The surface this nanobody came to cover is a patch of helices and adjoining loops on a DUF3791 domain-containing protein from Bacteroidales. Every structure and outcome here was computed, with predictions standing in for binding experiments.

Target sequence: MNEQIDIPAELYEDEVVCFFADRYHTSTENVVRCFLVQDGICPEQENEPITFRLEDNEMEIMRGLIYGSHS

Starting nanobody: QVQLVESGGGLVQAEGSLRLSCLVSGDTSNVFFSGWYRQAPGKQREFVARILLGTDIKYADSVRGRFTISKDNSKKTLYLQMGSLQPEDTAVYYCRLVNGRNYWGQGTQVTVSS

The two are predicted to dock like this:
């Protein structure tokens, strides 16, 4: 069951995530969703297609933002 | 491993000035983002200022014109010059650095009295 991945609310206003949203002309919500799809956590939904791809270095940055806060 | 140590906080009167410093130690290669955030009591941490890709500077609207972010690469230090301080600027100020990993300092308290 995919109720919604529990992402900290402050991430959606994070300045690095906002920068990626600007770069790809999209929302921070879509940047996070793109990350989750590319990282294999969530399947891409047919009614919510992903229209851009994060590069490998951007994926590493996103992993640090989402997972590295526990370290 | 990167470590960030903030300093320069303290108690200051309204309309006063402070300069915060963030000393960066450890592996500083490939820094993508460096910046300042703050957290007032009972509020979420909020963005203050940042430098992206070494040269792209942005400020929160609430501090634009009063605060200046800068860096000194030879001293591995990020600065926040704060002027025209008001009581609503009272907060713990945090340094942030991203180089493929996300790092935060421990914070330095700034208290602005009226």
């Amino acid at each position: 069951m995919n109720e919604q991945i529990d992402i900290p609310a402050e991430l959606y206003e994070d300045e690095v995530v906002c920068f990626f949203a600007d770069r790809y002309h999209t929302s921070t919500e879509n940047v996070v969703r793109c990350f989750l799809v590319q990282d294999g956590i969530c399947p891409e939904q047919e009614n919510e297609p992903i229209t851009f791809r994060l590069e490998d270095n951007e994926m590493e940055i996103m992993r640090g933002l989402i997972y590295g806060s526990h370290s | 491993q990167v470590q960030l140590v903030e300093s320069g906080g303290g108690l200051v009167q309204a309309e006063g000035s402070l300069r915060l410093s963030c000393l960066v130690s450890g592996d500083t290669s490939n820094v993508f983002f460096s910046g300042w955030y703050r957290q007032a009591p009972g509020k979420q941490r909020e963005f203050v200022a940042r430098i992206l890709l070494g040269t792209d500077i942005k400020y929160a609207d609430s501090v634009r014109g009063r605060f200046t972010i800068s860096k000194d690469n030879s001293k591995k230090t990020l600065y926040l010059q704060m002027g025209s301080l008001q009581p609503e600027d009272t907060a713990v100020y945090y340094c942030r650095l991203v180089n493929g990993r996300n790092y935060w300092g421990q914070g330095t308290q700034v208290t602005v009295s009226s």

Residues are numbered sequentially along each chain, not by an antibody scheme. Each variant was built on the current lead and compared with it. The first lead was the starting nanobody, which the prediction could not place reliably on the target.

The first variant was F32→Q + L52→F, in the binder's CDR1 and CDR2, where neither old residue had known contacts. It was predicted to leave the binder less able to bind. The variant could not be placed either, so the structures offered no explanation, and neither substitution could be blamed alone.

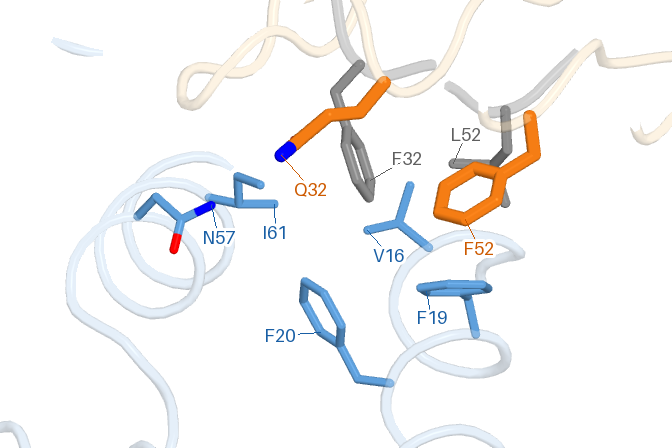
F32→Q + L52→F near target V16, F19, F20 and I61, with old side chains in gray, new ones in orange and target residues in blue. Each close-up shows one of several predicted models, with close polar atoms joined by dashes; the text counts only contacts that most of the models share.

N102→F replaced a small amide in CDR3, also without known partners, with an aromatic ring. Its computed effect on binding was detrimental. The pose stayed uncertain and the cause unclear, and the starting sequence remained the lead.

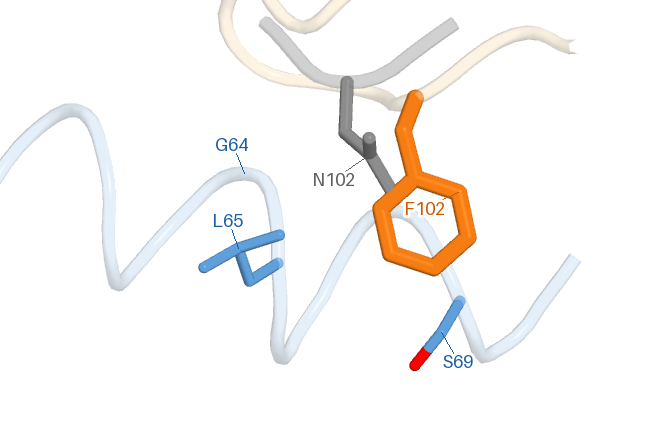
N102→F near target G64, L65 and S69.

F33→A + L53→E removed a ring from CDR1 and put an acid in CDR2, at positions with no established contacts. Against the starting design, the prediction came out better, and this became the current lead. There was now a credible pose: the binder's A33 grazed target V16, while its E53 lay against target F19 and formed a salt bridge with target R23. Glutamate plausibly suited that spot because its methylenes can rest on a ring while its carboxylate reaches an arginine. The smaller residue at 33 may also have made room, but the two substitutions were never separated.

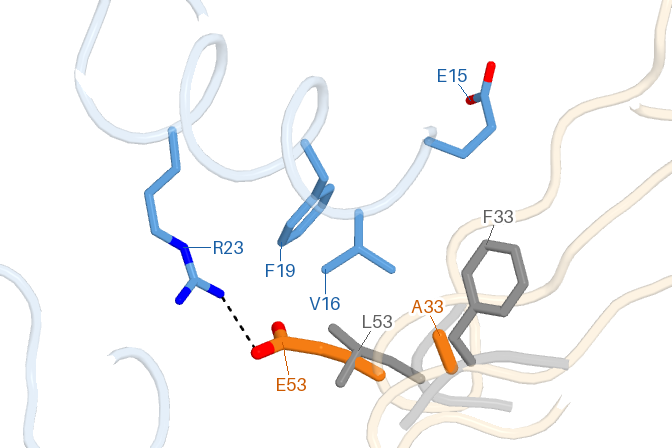
F33→A + L53→E with target E15, V16, F19 and R23.

E53→Y changed the residue that touched target F19 and paired with R23. This variant was predicted to bind less tightly than the current lead, and it had no dependable pose. Tyrosine could in principle stack on F19, but it is bulkier and uncharged, so the lost salt bridge was a likely cause. E53 stayed.

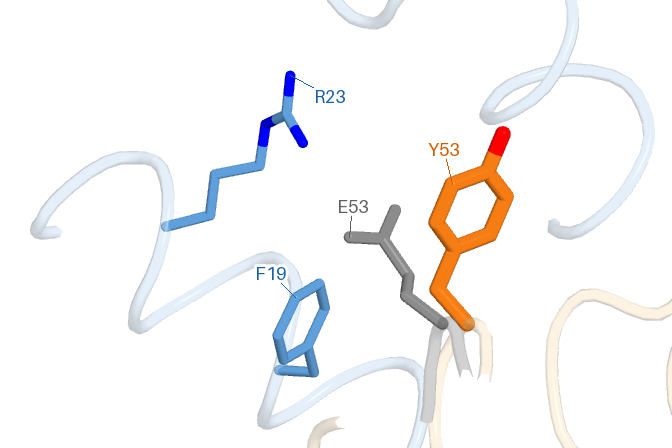
E53→Y beside target F19 and R23.

N102→M altered a CDR3 asparagine that now rested against target L65. In the model this was an improvement, and it was carried forward. M102 only brushed target G64, L65, G68 and S69, but the binder's V98 gained a contact with L65. The benefit may therefore have been indirect, with a flexible side chain letting the loop settle and bring valine against leucine. The rigid phenylalanine tried earlier might not have allowed that, though it was tested in a different background.

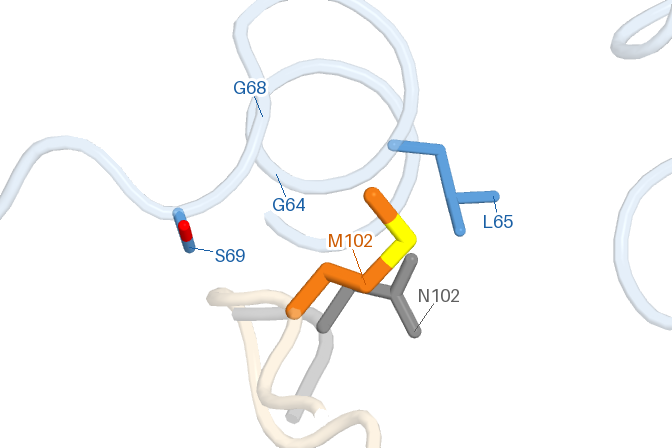
N102→M with target G64, L65, G68 and S69.

R96→N replaced the CDR3 arginine that formed a salt bridge with target D14. With this substitution, the nanobody was expected to bind much less strongly, and its position on the target became uncertain. Asparagine is polar but short and neutral, so it presumably could not stand in as the aspartate's partner.

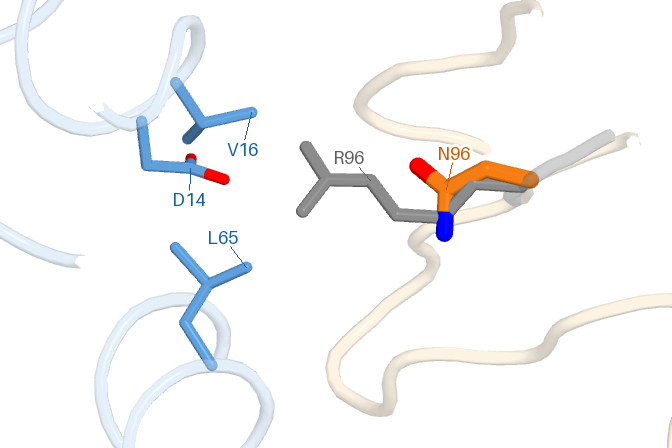
R96→N laid onto the earlier design's pose, with target D14, V16 and L65.

R96→W put a large aromatic residue in place of that same partner of D14. The variant was predicted to be far less able to bind, and again no reliable complex emerged. With a small and a large neutral residue both faring badly, the positive charge seemed to be what mattered, so R96 was kept.

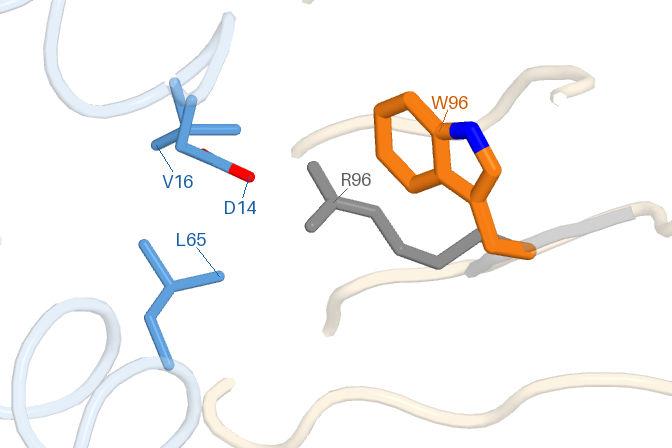
R96→W laid onto the earlier design's pose, with target D14, V16 and L65.

F32→L changed the CDR1 ring that nestled among target V16, F19, F20 and I61. The modelled effect on binding was severely detrimental, leaving no trustworthy pose. Leucine is hydrophobic too, but it probably could not fill this cluster or meet its aromatic rings as phenylalanine did. That reading also fitted the earlier variant containing F32→Q, although that one carried a second substitution.

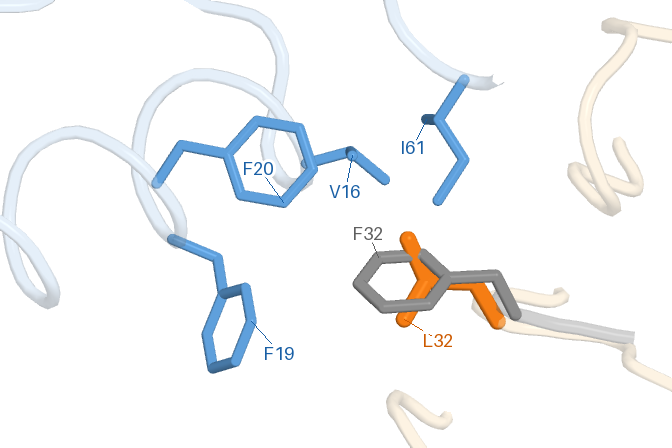
F32→L among target V16, F19, F20 and I61.

K58→R + G100→A involved a CDR2 lysine that lay along target E15 and formed a salt bridge with it, and a CDR3 glycine that skimmed target E60, I61 and G64. The prediction was roughly equivalent to the current lead, which stayed in place. R58 kept the salt bridge without the lysine's close packing, and A100 lightly touched E60 and G64. Keeping the charge and adding only a methyl at a marginal contact apparently changed little, though opposing effects could have cancelled.

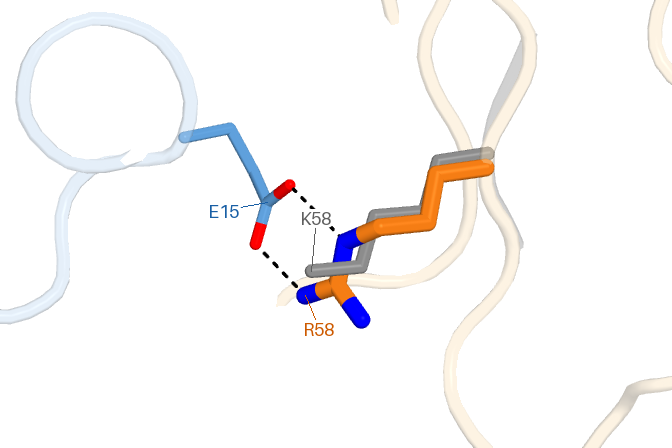
K58→R beside target E15.

L52→W enlarged a CDR2 leucine that sat against target F19. This variant was computed to bind far less tightly than the current lead and could not be placed with confidence. The indole was probably too big for the space beside F19, which would also fit the earlier variant containing L52→F.

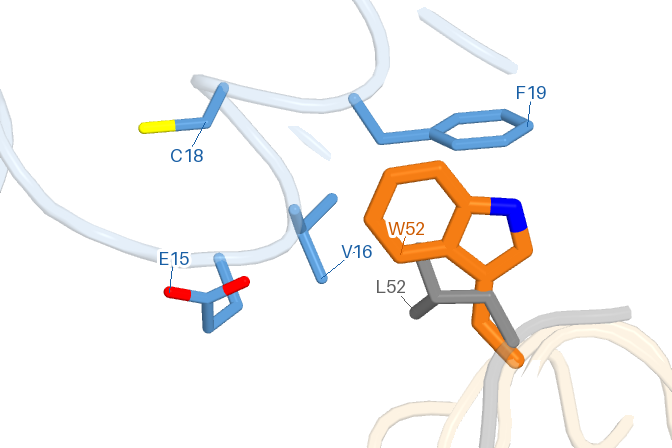
L52→W laid onto the earlier design's pose, with target E15, V16, C18 and F19.

L52→G + R101→Y removed that leucine's side chain from beside F19 and swapped a CDR3 arginine that only grazed target G64 and H70. Together they were a major predicted setback, with no credible pose. Glycine would have left the hydrophobic surface of F19 less covered, which was a plausible cause, but a share for the tyrosine could not be excluded.

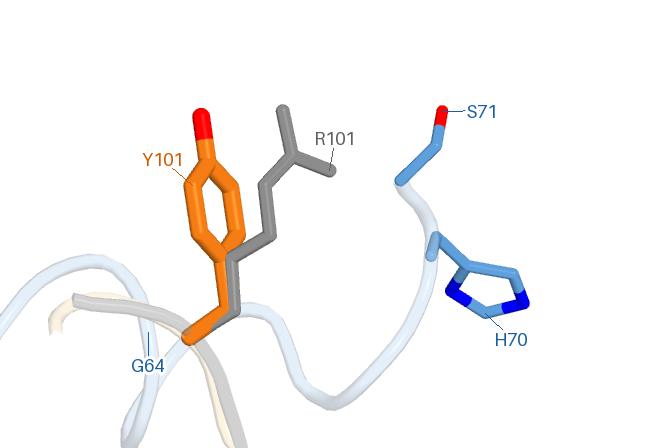
R101→Y laid onto the earlier design's pose, with target G64, H70 and S71.

V98→D put an acid where the binder's CDR3 valine met target L65. So substituted, the nanobody was expected to bind much more weakly, and the model no longer settled on a placement. Aspartate is close to valine in size, so the likely trouble was a charge losing its water against a leucine that offered nothing in return.

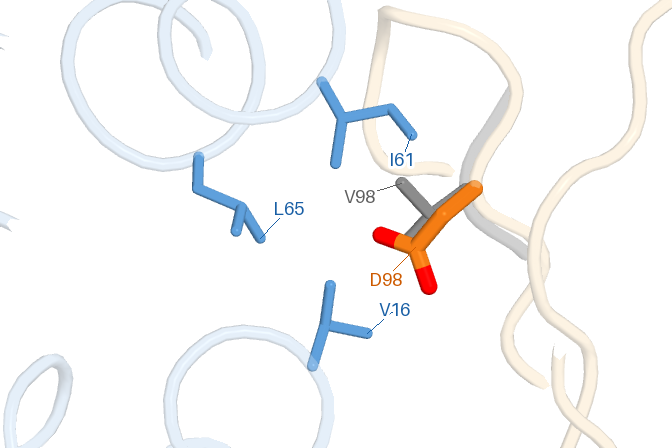
V98→D with target V16, I61 and L65.

L52→I exchanged the leucine touching target F19 for its isomer. The variant was predicted to be far better able to bind, and it became the current lead. I52 reached target V16 as well as F19, and the binder's D56 also came to rest against F19. Isoleucine branches nearer the backbone, which seemingly fitted the same hydrophobic volume more snugly and drew CDR2 closer.

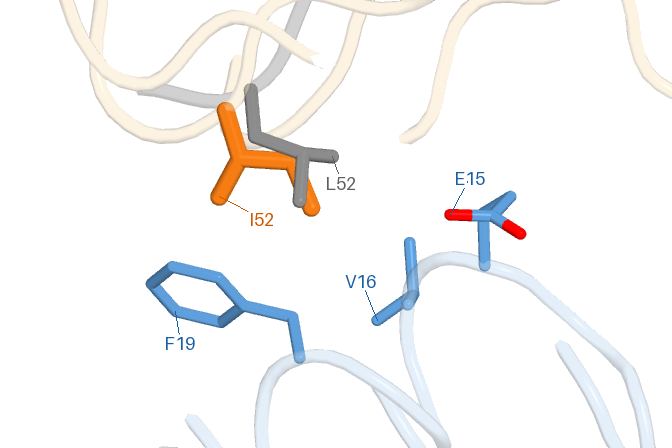
L52→I with target E15, V16 and F19.

M102→P changed a methionine that, in this lead, lay against target S69. Its computed effect on binding was about neutral, so M102 was retained. Proline kept the S69 contact and added one with target L65, without a net gain. Such different shapes faring alike suggested a fairly tolerant position, where a compact or flexible nonpolar residue would do.

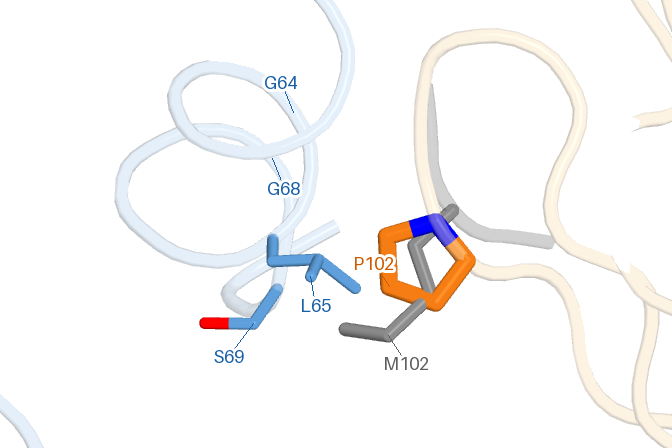
M102→P with target G64, L65, G68 and S69.

I52→E introduced an acid where isoleucine touched target V16 and F19. Relative to the current lead, the prediction was far worse, and the pose became unreliable. Glutamate had been accommodated next door at 53, but there it had target R23 to pair with. At 52 it would probably have faced hydrophobic side chains, with the like charge of target E15 nearby.

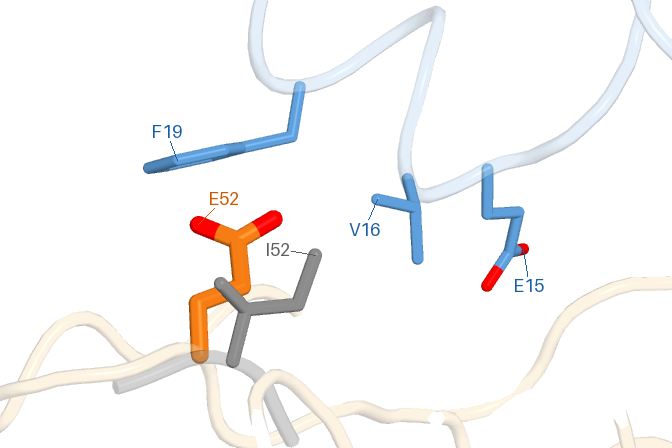
I52→E with target E15, V16 and F19.

I52→N placed a neutral amide at the same contact with V16 and F19. It was predicted to bind less tightly than the current lead, though the drop was smaller than with glutamate. N52 still met F19 but lost V16. An uncharged polar group was apparently easier to accommodate than an acid, yet covered the hydrophobic surface less well than isoleucine.

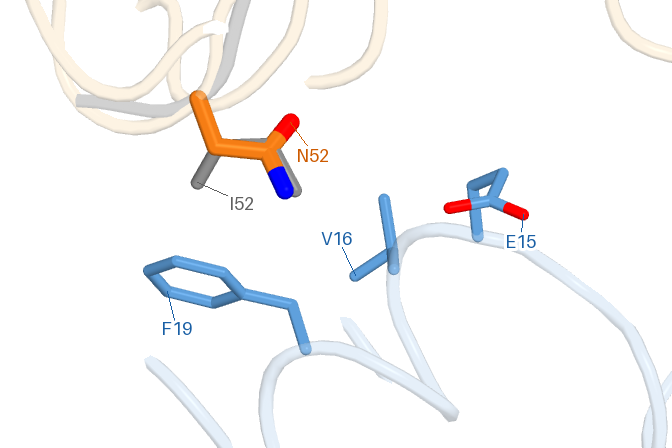
I52→N with target E15, V16 and F19.

The best design overall carried F33→A + L52→I + L53→E + N102→M. It was predicted to bind far better than the starting nanobody, although confidence in its modelled interface was only moderate.

Final nanobody: QVQLVESGGGLVQAEGSLRLSCLVSGDTSNVFASGWYRQAPGKQREFVARIIEGTDIKYADSVRGRFTISKDNSKKTLYLQMGSLQPEDTAVYYCRLVNGRMYWGQGTQVTVSS

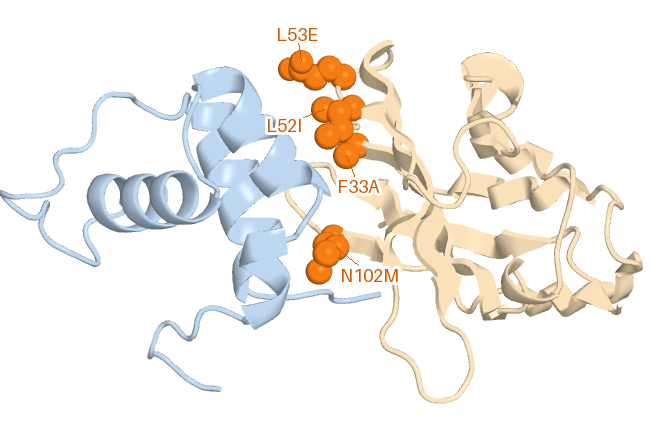
The whole final complex, with the target in pale blue, the binder in pale orange and side chains that differ from the start as orange spheres.

Taken together, the predictions favored a closely fitted hydrophobic center. The binder needed phenylalanine at 32 against target V16, F19, F20 and I61, isoleucine at 52 against V16 and F19, and a nonpolar residue such as valine at 98 against L65. Position 102, beside target S69, accepted methionine or proline.

Around that center, they favored complementary charges: binder R96 for target D14, binder E53 (introduced together with A33) for target R23, and a basic residue at 58 for target E15. The binder's R50 also paired with E15, its framework F47 lay against E15, and its D56 touched F19, but none of these was varied.

The changes to avoid, on these predictions, were neutral replacements at 53 or 96, acids at 52 or 98, a smaller side chain at 32, and bulky or polar residues at 52. Hydrophobicity alone was not enough on this surface, where even leucine and isoleucine gave very different modelled results.